# Mutating a minibinder against an Rsd/AlgQ family anti-sigma factor

The target was an Rsd/AlgQ family anti-sigma factor from a Gammaproteobacteria bacterium.

Target sequence: MVRDSGRYNKFKKRYFMVPDISNDRRSTSNPHIDHMLDGRRELLSLYVKLAKIQPENMDSEDQDLMEEFCQALVDYIAAAHFCLYDRIESGRERRKAVAEFAQKIYPHIEESTRISLEFSERYNSGIEQKDHSNFVLHVSKLGEYLTTRIELEDRLIQCLLPSAPKIA

Starting minibinder: MRRFFFSWRAFLAAVRNHPEPFPPDDLALLRALLDDDDDDEDPEARYQRAYQRLGPRIFRRNFRRGLRFLLRFYERAA

Predicted starting complex, target first:
């Protein structure tokens, strides 16, 4: 047994999540989309704090923030892919206009995903001295890509909702 | 029509056919997900179950590695 058995005892699975119901047509928001948007809100709050880190003066609270941000980033991308894009990719979305718009934004979604994974992989364990100047640039680039991704995702979400116009 | 590079089905296929990106200590858990997976179930429910079974740390590690592998795979296919 390579790992600590205490971690094994923590995984009592029955209390982690409440099962979702397929109630997709009775409310103005989709529960899957609501979940994704909650994760987005957390991610953006952490990004603002992350952008203030000075890599040459990083302390243990900054390291905790970095880990929390990278975790939220991965969780957001997973939620978007499994709750939004998987439905379209698997052919379960029958509206051609929605599928065509998803295909149009796909290159931007893919690139922002790649940038996010590279960021998380490089910085999850901290910022090495050789990366101090690069960190600032990578945070800025990530922010640009996340902003564009969010704009495109909001347009896709608008296409996924029932056709009724909503409050502007 | 361009294919999106990532779906739950694609992730499980990567685990099944290309285990190299995944930490060896995690492979037994990932293969158990394959055994319990129901392709007719809603993808969010499958994702939520996987997250619950693996726990957040193991899920994030393997999702990130699987997604990075699939990004490279689709680049070659595109």
């Amino acid at each position: 047994m390579v790992r600590d058995s205490g971690r094994y005892n923590k995984f009592k699975k029955r209390y982690f999540m409440v099962p979702d119901i397929s109630n997709d047509r009775r409310s103005t928001s989709n529960p899957h989309i609501d979940h994704m948007l909650d994760g987005r809100r957390e991610l953006l709050s952490l990004y603002v704090k992350l952008a203030k880190i000075q890599p040459e003066n990083m302390d243990s609270e900054d390291q905790d923030l970095m880990e929390e941000f990278c975790q939220a980033l991965v969780d957001y991308i997973a939620a978007a892919h499994f709750c939004l894009y998987d439905r379209i990719e698997s052919g379960r979305e029958r509206r051609k206009a929605v599928a065509e718009f998803a295909q149009k934004i796909y290159p931007h979604i893919e690139e922002s995903t790649r940038i996010s994974l590279e960021f998380s992989e490089r910085y999850n364990s901290g910022i090495e001295q050789k990366d101090h100047s690069n960190f600032v640039l990578h945070v800025s680039k990530l922010g640009e890509y996340l902003t564009t991704r969010i704009e495109l995702e909001d347009r896709l979400i608008q296409c996924l909702l029932p056709s009724a116009p909503k409050i502007a | 029509m361009r294919r999106f590079f990532f779906s739950w089905r694609a992730f499980l296929a990567a685990v099944r056919n290309h285990p190299e990106p995944f930490p060896p200590d995690d492979l037994a858990l990932l293969r158990a997900l394959l055994d319990d997976d129901d392709d007719d179930e809603d993808p969010e429910a499958r994702y939520q179950r996987a997250y619950q079974r693996l726990g957040p740390r193991i899920f994030r590690r393997n999702f990130r590695r699987g997604l990075r592998f699939l990004l490279r795979f689709y680049e070659r296919a595109a």

Every structure here was computed, and every effect on binding was judged from a modelled interface, with nothing measured.

## The N-terminal loop and the central acidic site

In round 1 we had a pair of mutations, F6->V + W8->N. The binder's F6, in the N-terminal loop, lay against the target's H81 and F82. W8, in helix 1, also rested on F82, and its backbone hydrogen-bonded to the target's D86.

The result was a large predicted loss, so the starting sequence stayed as our working design. The variant could not be placed reliably on the target. Stripping aromatic cover from F82 was a plausible cause, though we could not divide the blame between the mutations.

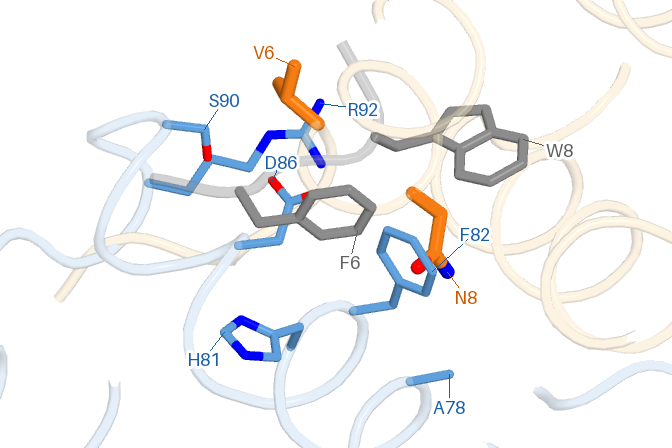
F6->V + W8->N, laid onto the earlier pose near target H81, F82 and D86, with old side chains in gray, new ones in orange and target residues in blue. Throughout, dashed lines are the polar contacts of just the one model drawn; the text follows the consensus of the predictions, so the two can differ.

Round 2 took us to helix 4 with R60->S. This arginine formed a salt bridge with the target's D75, hydrogen-bonded to Q71 and leaned on V74.

The mutation was predicted to impair binding and was dropped. Again no trustworthy pose emerged. Serine is short and uncharged, so it presumably could neither reach across V74 nor pair with the acid.

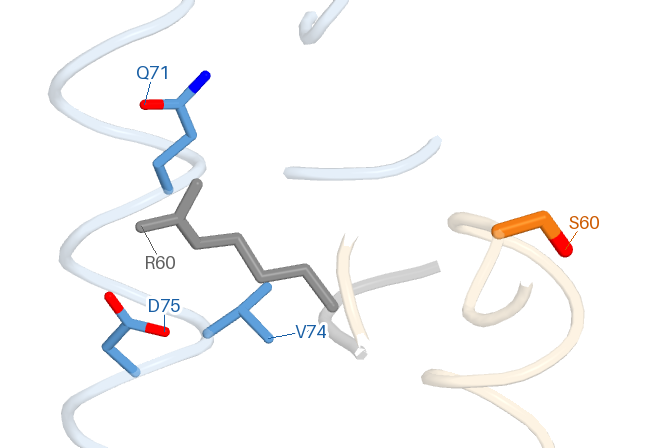
R60->S, laid onto the earlier pose beside target Q71, V74 and D75.

Round 3 was F5->V, back in the loop. The phenylalanine touched the target's H81, Y106, E110 and T113, and made a backbone hydrogen bond to Y106.

This one was predicted to be beneficial, and it became the working design. Valine kept only the hydrogen bond, so the contacts did not explain the gain. Perhaps a compact, beta-branched residue suited the loop's shape better than a ring did.

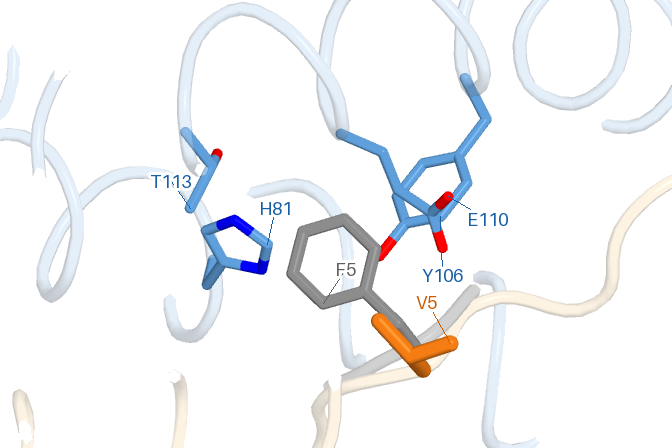
F5->V with target H81, Y106, E110 and T113.

In round 4 the same position changed again, V5->H, replacing the valine whose backbone bonded to the target's Y106.

A predicted loss followed, and we kept valine. Histidine gave up that bond and only grazed the target's E89. The binder's F4 shifted from E89 toward H81 and E110, while its R2 lost a salt bridge with E110. A polar ring here seemed to pull the loop out of position.

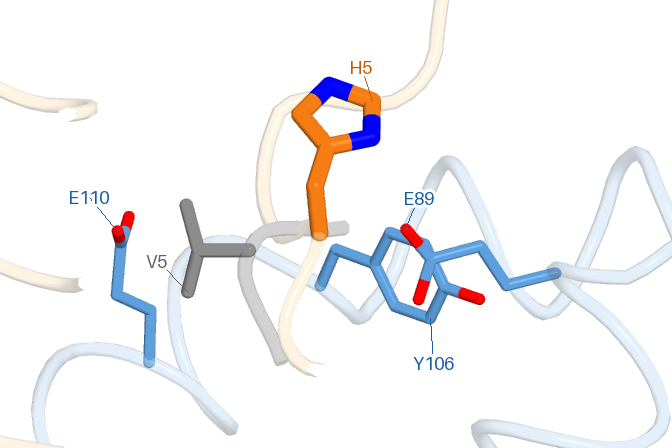
V5->H with target E89, Y106 and E110.

## Helix 3 and its neighbor, helix 4

Round 5 brought E44->A, near the start of the binder's helix 3, where the glutamate sat against the target's H32 and C83.

The predicted gain was large, and alanine entered the working design. It still touched H32 and C83, but now also met R87 and made a backbone-to-backbone hydrogen bond with the target's F82. Next door, the binder's D42 and P43 settled against R87, and D42 traded its salt bridge with R92 for simple packing. The likely lesson was that a small, uncharged side chain let this end of the helix sit closer.

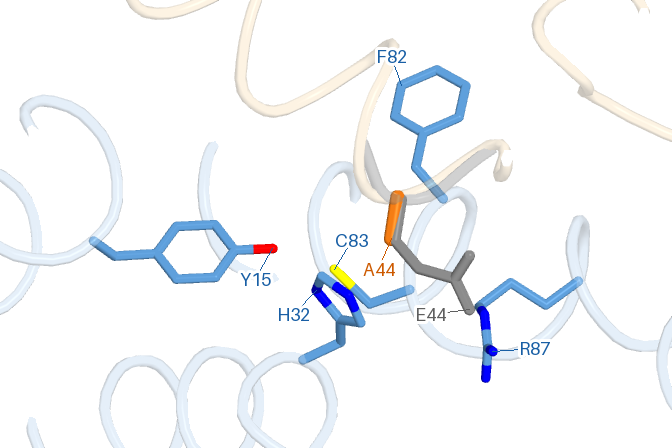
E44->A, with the old binder laid onto the new pose, near target H32, F82, C83 and R87.

For round 6 the mutation was R64->F, in helix 4. The arginine lay along the target's V74 and L117.

Phenylalanine was predicted to be strongly deleterious and was discarded. The model found no convincing pose for it. Those hydrophobic neighbors might seem to invite a ring, but the site may have needed a flexible chain with a positive tip, given the target's nearby E121.

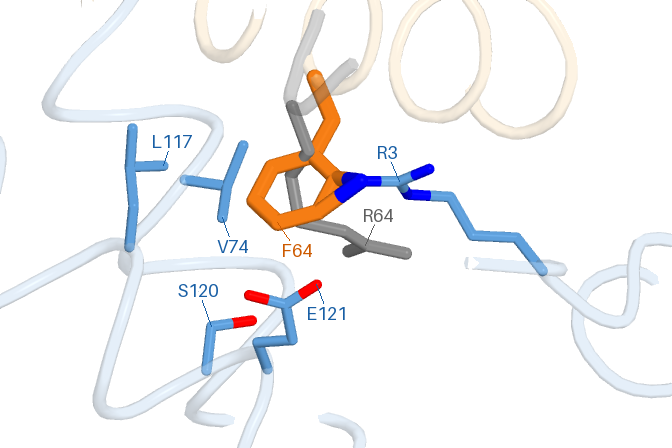
R64->F with target V74, L117, S120 and E121.

Round 7 tried A44->D. The alanine was touching the target's H32, C83 and R87, with its backbone bonded to F82.

Here we saw a large predicted loss, and alanine stayed. Aspartate held on to H32 alone. The binder's D42 came away from R87 and R92, and P43 from R87, although F6 gained a backbone hydrogen bond to H81. Both acids had now fared much worse than alanine, suggesting that this snug spot had little room for a carboxylate and the water around it.

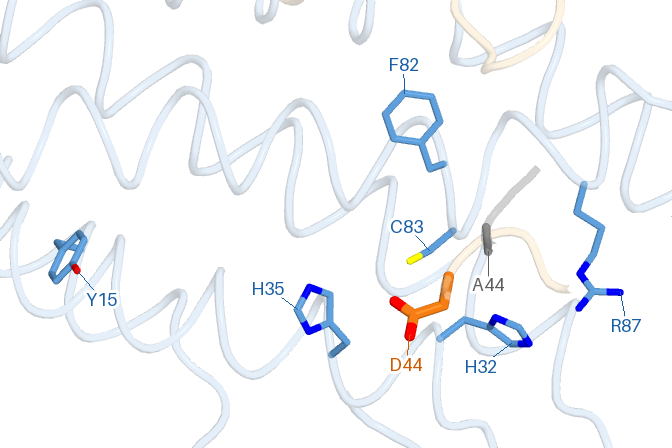
A44->D with target H32, F82, C83 and R87.

Round 8 combined F6->Q + Y51->F. The binder's F6 covered the target's H81 and F82. Y51, in helix 3, rested on the target's F16 and D75 and hydrogen-bonded to that aspartate.

Together they were predicted to impair binding severely, and neither was kept. With no dependable pose, we could only note that one mutation removed a ring and the other a hydrogen-bonding hydroxyl. Either might have been responsible.

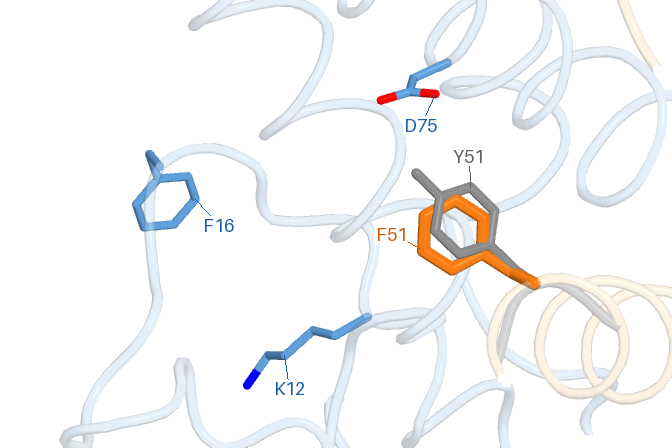
Y51->F with target K12, F16 and D75.

In round 9, Y51->R came alone, replacing the same tyrosine that bridged the target's F16 and D75.

This was a large predicted loss, leaving the working design unchanged. Arginine did make a salt bridge with D75, but it lost F16, and farther off the binder's D42 let go of R87 and R92. Apparently a charge pair could not replace a residue that offered both a ring for packing and a hydroxyl for the acid.

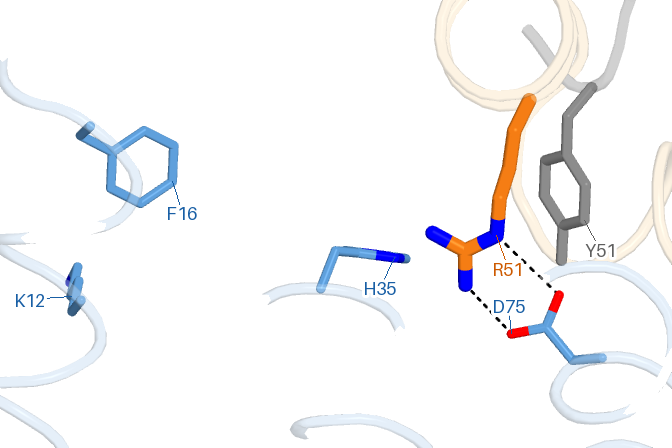
Y51->R with target K12, F16, H35 and D75.

Round 10 was R64->Y, at the arginine spanning the target's V74 and L117.

Binding was predicted to suffer badly, so arginine remained. Tyrosine touched L117 but not V74, and the binder's Q48 lost both its packing and its hydrogen bond to the target's Y15. As with phenylalanine, a rigid, uncharged ring seemed a poor substitute, and here the disturbance reached helix 3.

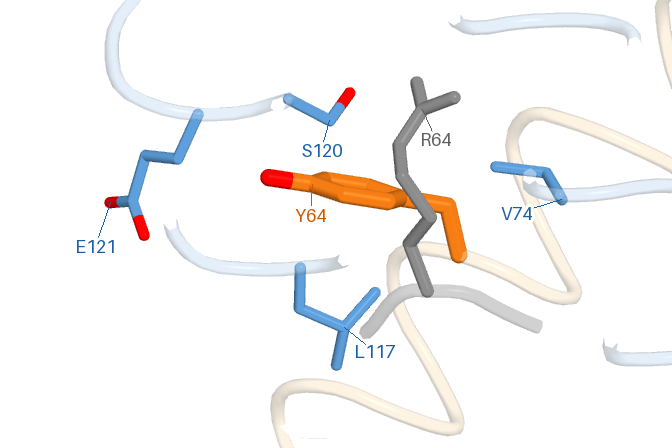
R64->Y with target V74, L117, S120 and E121.

Round 11 paired D42->H + R64->N. The binder's D42, in the loop before helix 3, lay against the target's R87 and R92 and formed a salt bridge with R87. R64 still rested on V74 and L117.

The pair was predicted to be highly deleterious and was rejected. Histidine touched the target's H32 instead of the arginines, and asparagine reached only L117. The binder's P43 also lost R87, Y47 lost F16, and Q48 lost its bond to the Y15 backbone. Removing the acid or shortening residue 64 could each have contributed.

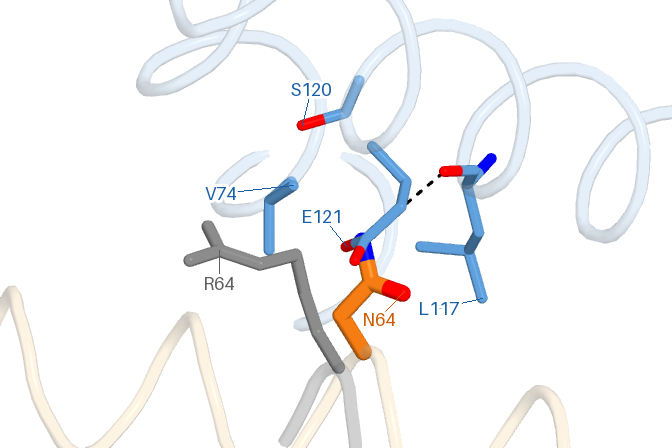
R64->N with target V74, L117, S120 and E121.

## The N-terminal loop and the interface rim

Round 12 was V5->I. In the working design as it then stood, the valine only brushed the target's Y106.

This was predicted to be neutral, and we stayed with valine. Isoleucine nestled against Y106 and E110, while the binder's L71 lost touch with E110. The position appeared to accept either beta-branched aliphatic residue, with no reward for the extra carbon.

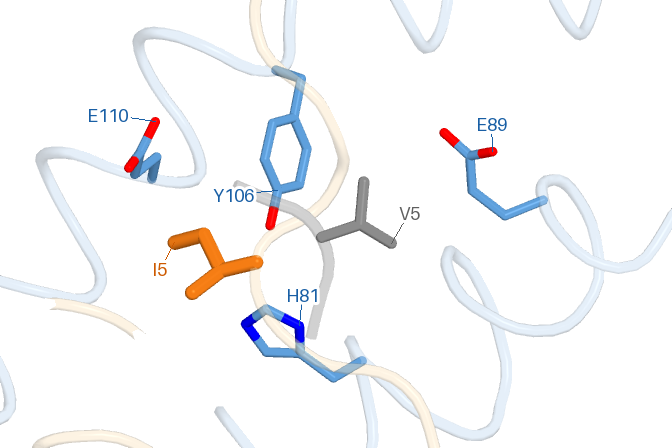
V5->I with target H81, E89, Y106 and E110.

In round 13 we had R2->Q + A45->I. The binder's R2 made glancing contact with the target's Q103, and A45, in helix 3, had no consistent partner.

The combination was predicted to impair binding and was set aside. Glutamine had no stable contact, and isoleucine just skimmed the target's H32. Elsewhere, the binder's F6 slipped off F82 and L71 off E110. Those indirect changes may have mattered, but we could not trace them to either mutation.

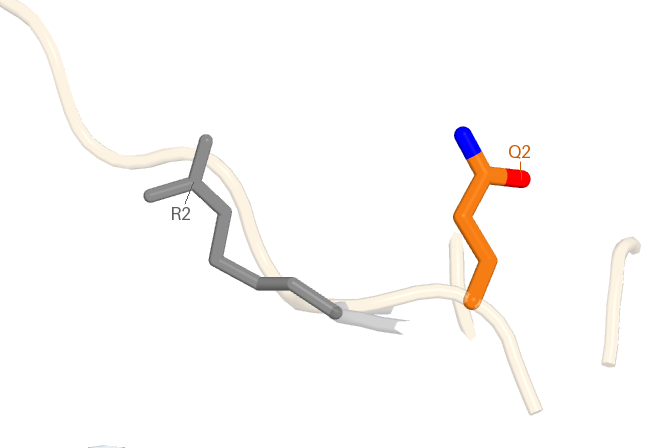
R2->Q, with the old binder laid onto the new pose and no target residue close enough to draw.

Round 14 changed two loop residues, R3->P + S7->T. The binder's R3 had no lasting contact with the target, and S7 lightly touched F82 and D86.

This pair gave a predicted gain, and both mutations joined the working design. Proline sat against the target's Y106 and P107, and threonine against D86. The binder's V5 now rested on Y106, and the backbones of F4 and F6 hydrogen-bonded to E110 and H81, respectively, though F4 left Y106 and L71 left E110. Proline and threonine both restrict backbone motion, so they may have steadied the loop, but neither was tested alone.

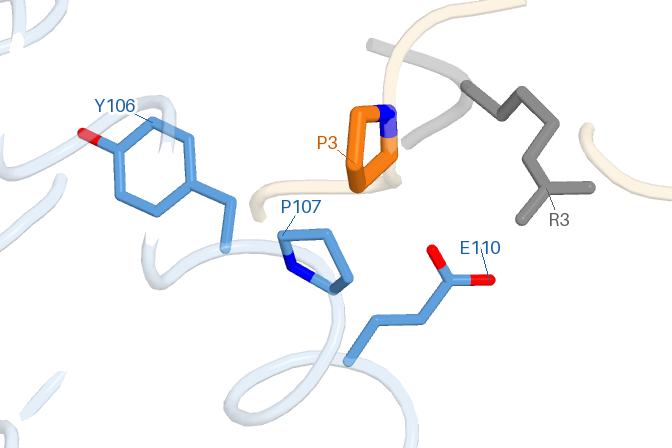
R3->P with target Y106, P107 and E110.

Round 15 was N17->D, in helix 1, where the asparagine had no regular contact with the target.

No real change in binding was predicted, and the mutation was not adopted. Aspartate found no partner either, as one might expect away from the interface.

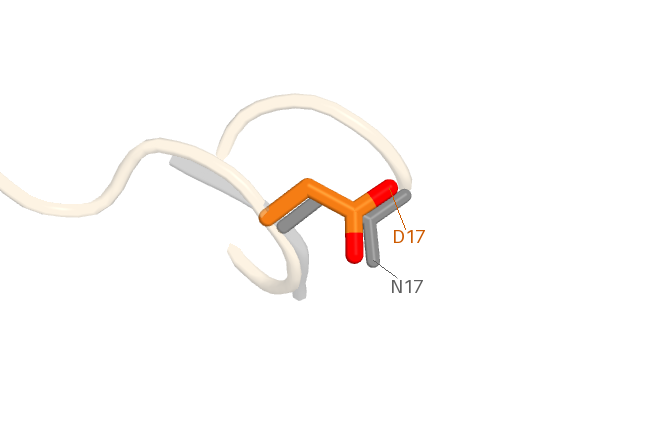
N17->D, with no target residue close enough to draw.

## What the target asked of a binder

The best design overall carried R3->P + F5->V + S7->T + E44->A. It showed a large predicted gain over the start, with a confidently modelled interface.

Final minibinder: MRPFVFTWRAFLAAVRNHPEPFPPDDLALLRALLDDDDDDEDPAARYQRAYQRLGPRIFRRNFRRGLRFLLRFYERAA

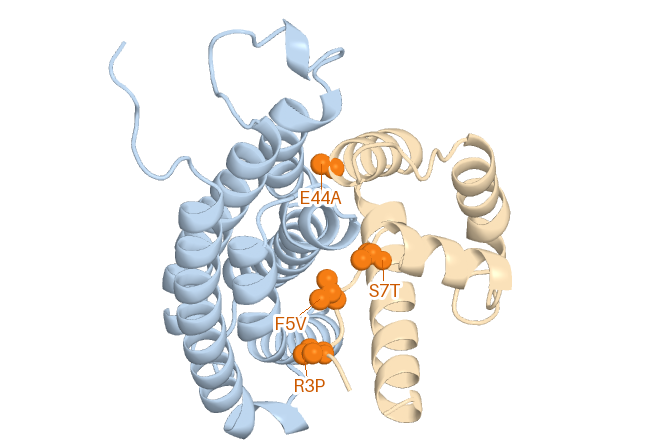
The final complex, with the target in pale blue, the binder in pale orange and side chains that differ from the start as orange spheres.

The predictions favored a small, uncharged residue at binder position 44, against the target's H32 and C83, and disfavored acids there. Around the target's D75, they favored the binder's Y51, which also reached F16, and the long, positive R60. At position 64, over the target's V74 and L117, arginine was preferred to either aromatic tried.

In the N-terminal loop, the models favored valine or isoleucine at position 5 over phenylalanine or histidine, and P3 together with T7. Keeping the binder's F6 and W8 on the target's F82, and its D42 beside R87, looked prudent, although that evidence came only from paired mutations. The binder's Y47, F63 and L67 supplied further packing, and its R68 and E75 paired with the target's E121 and R114, but none of these was mutated.

Above all, the predictions favored side chains that preserved their neighbors' contacts. A new salt bridge or a bulkier residue was not worth having when the rest of the interface loosened around it.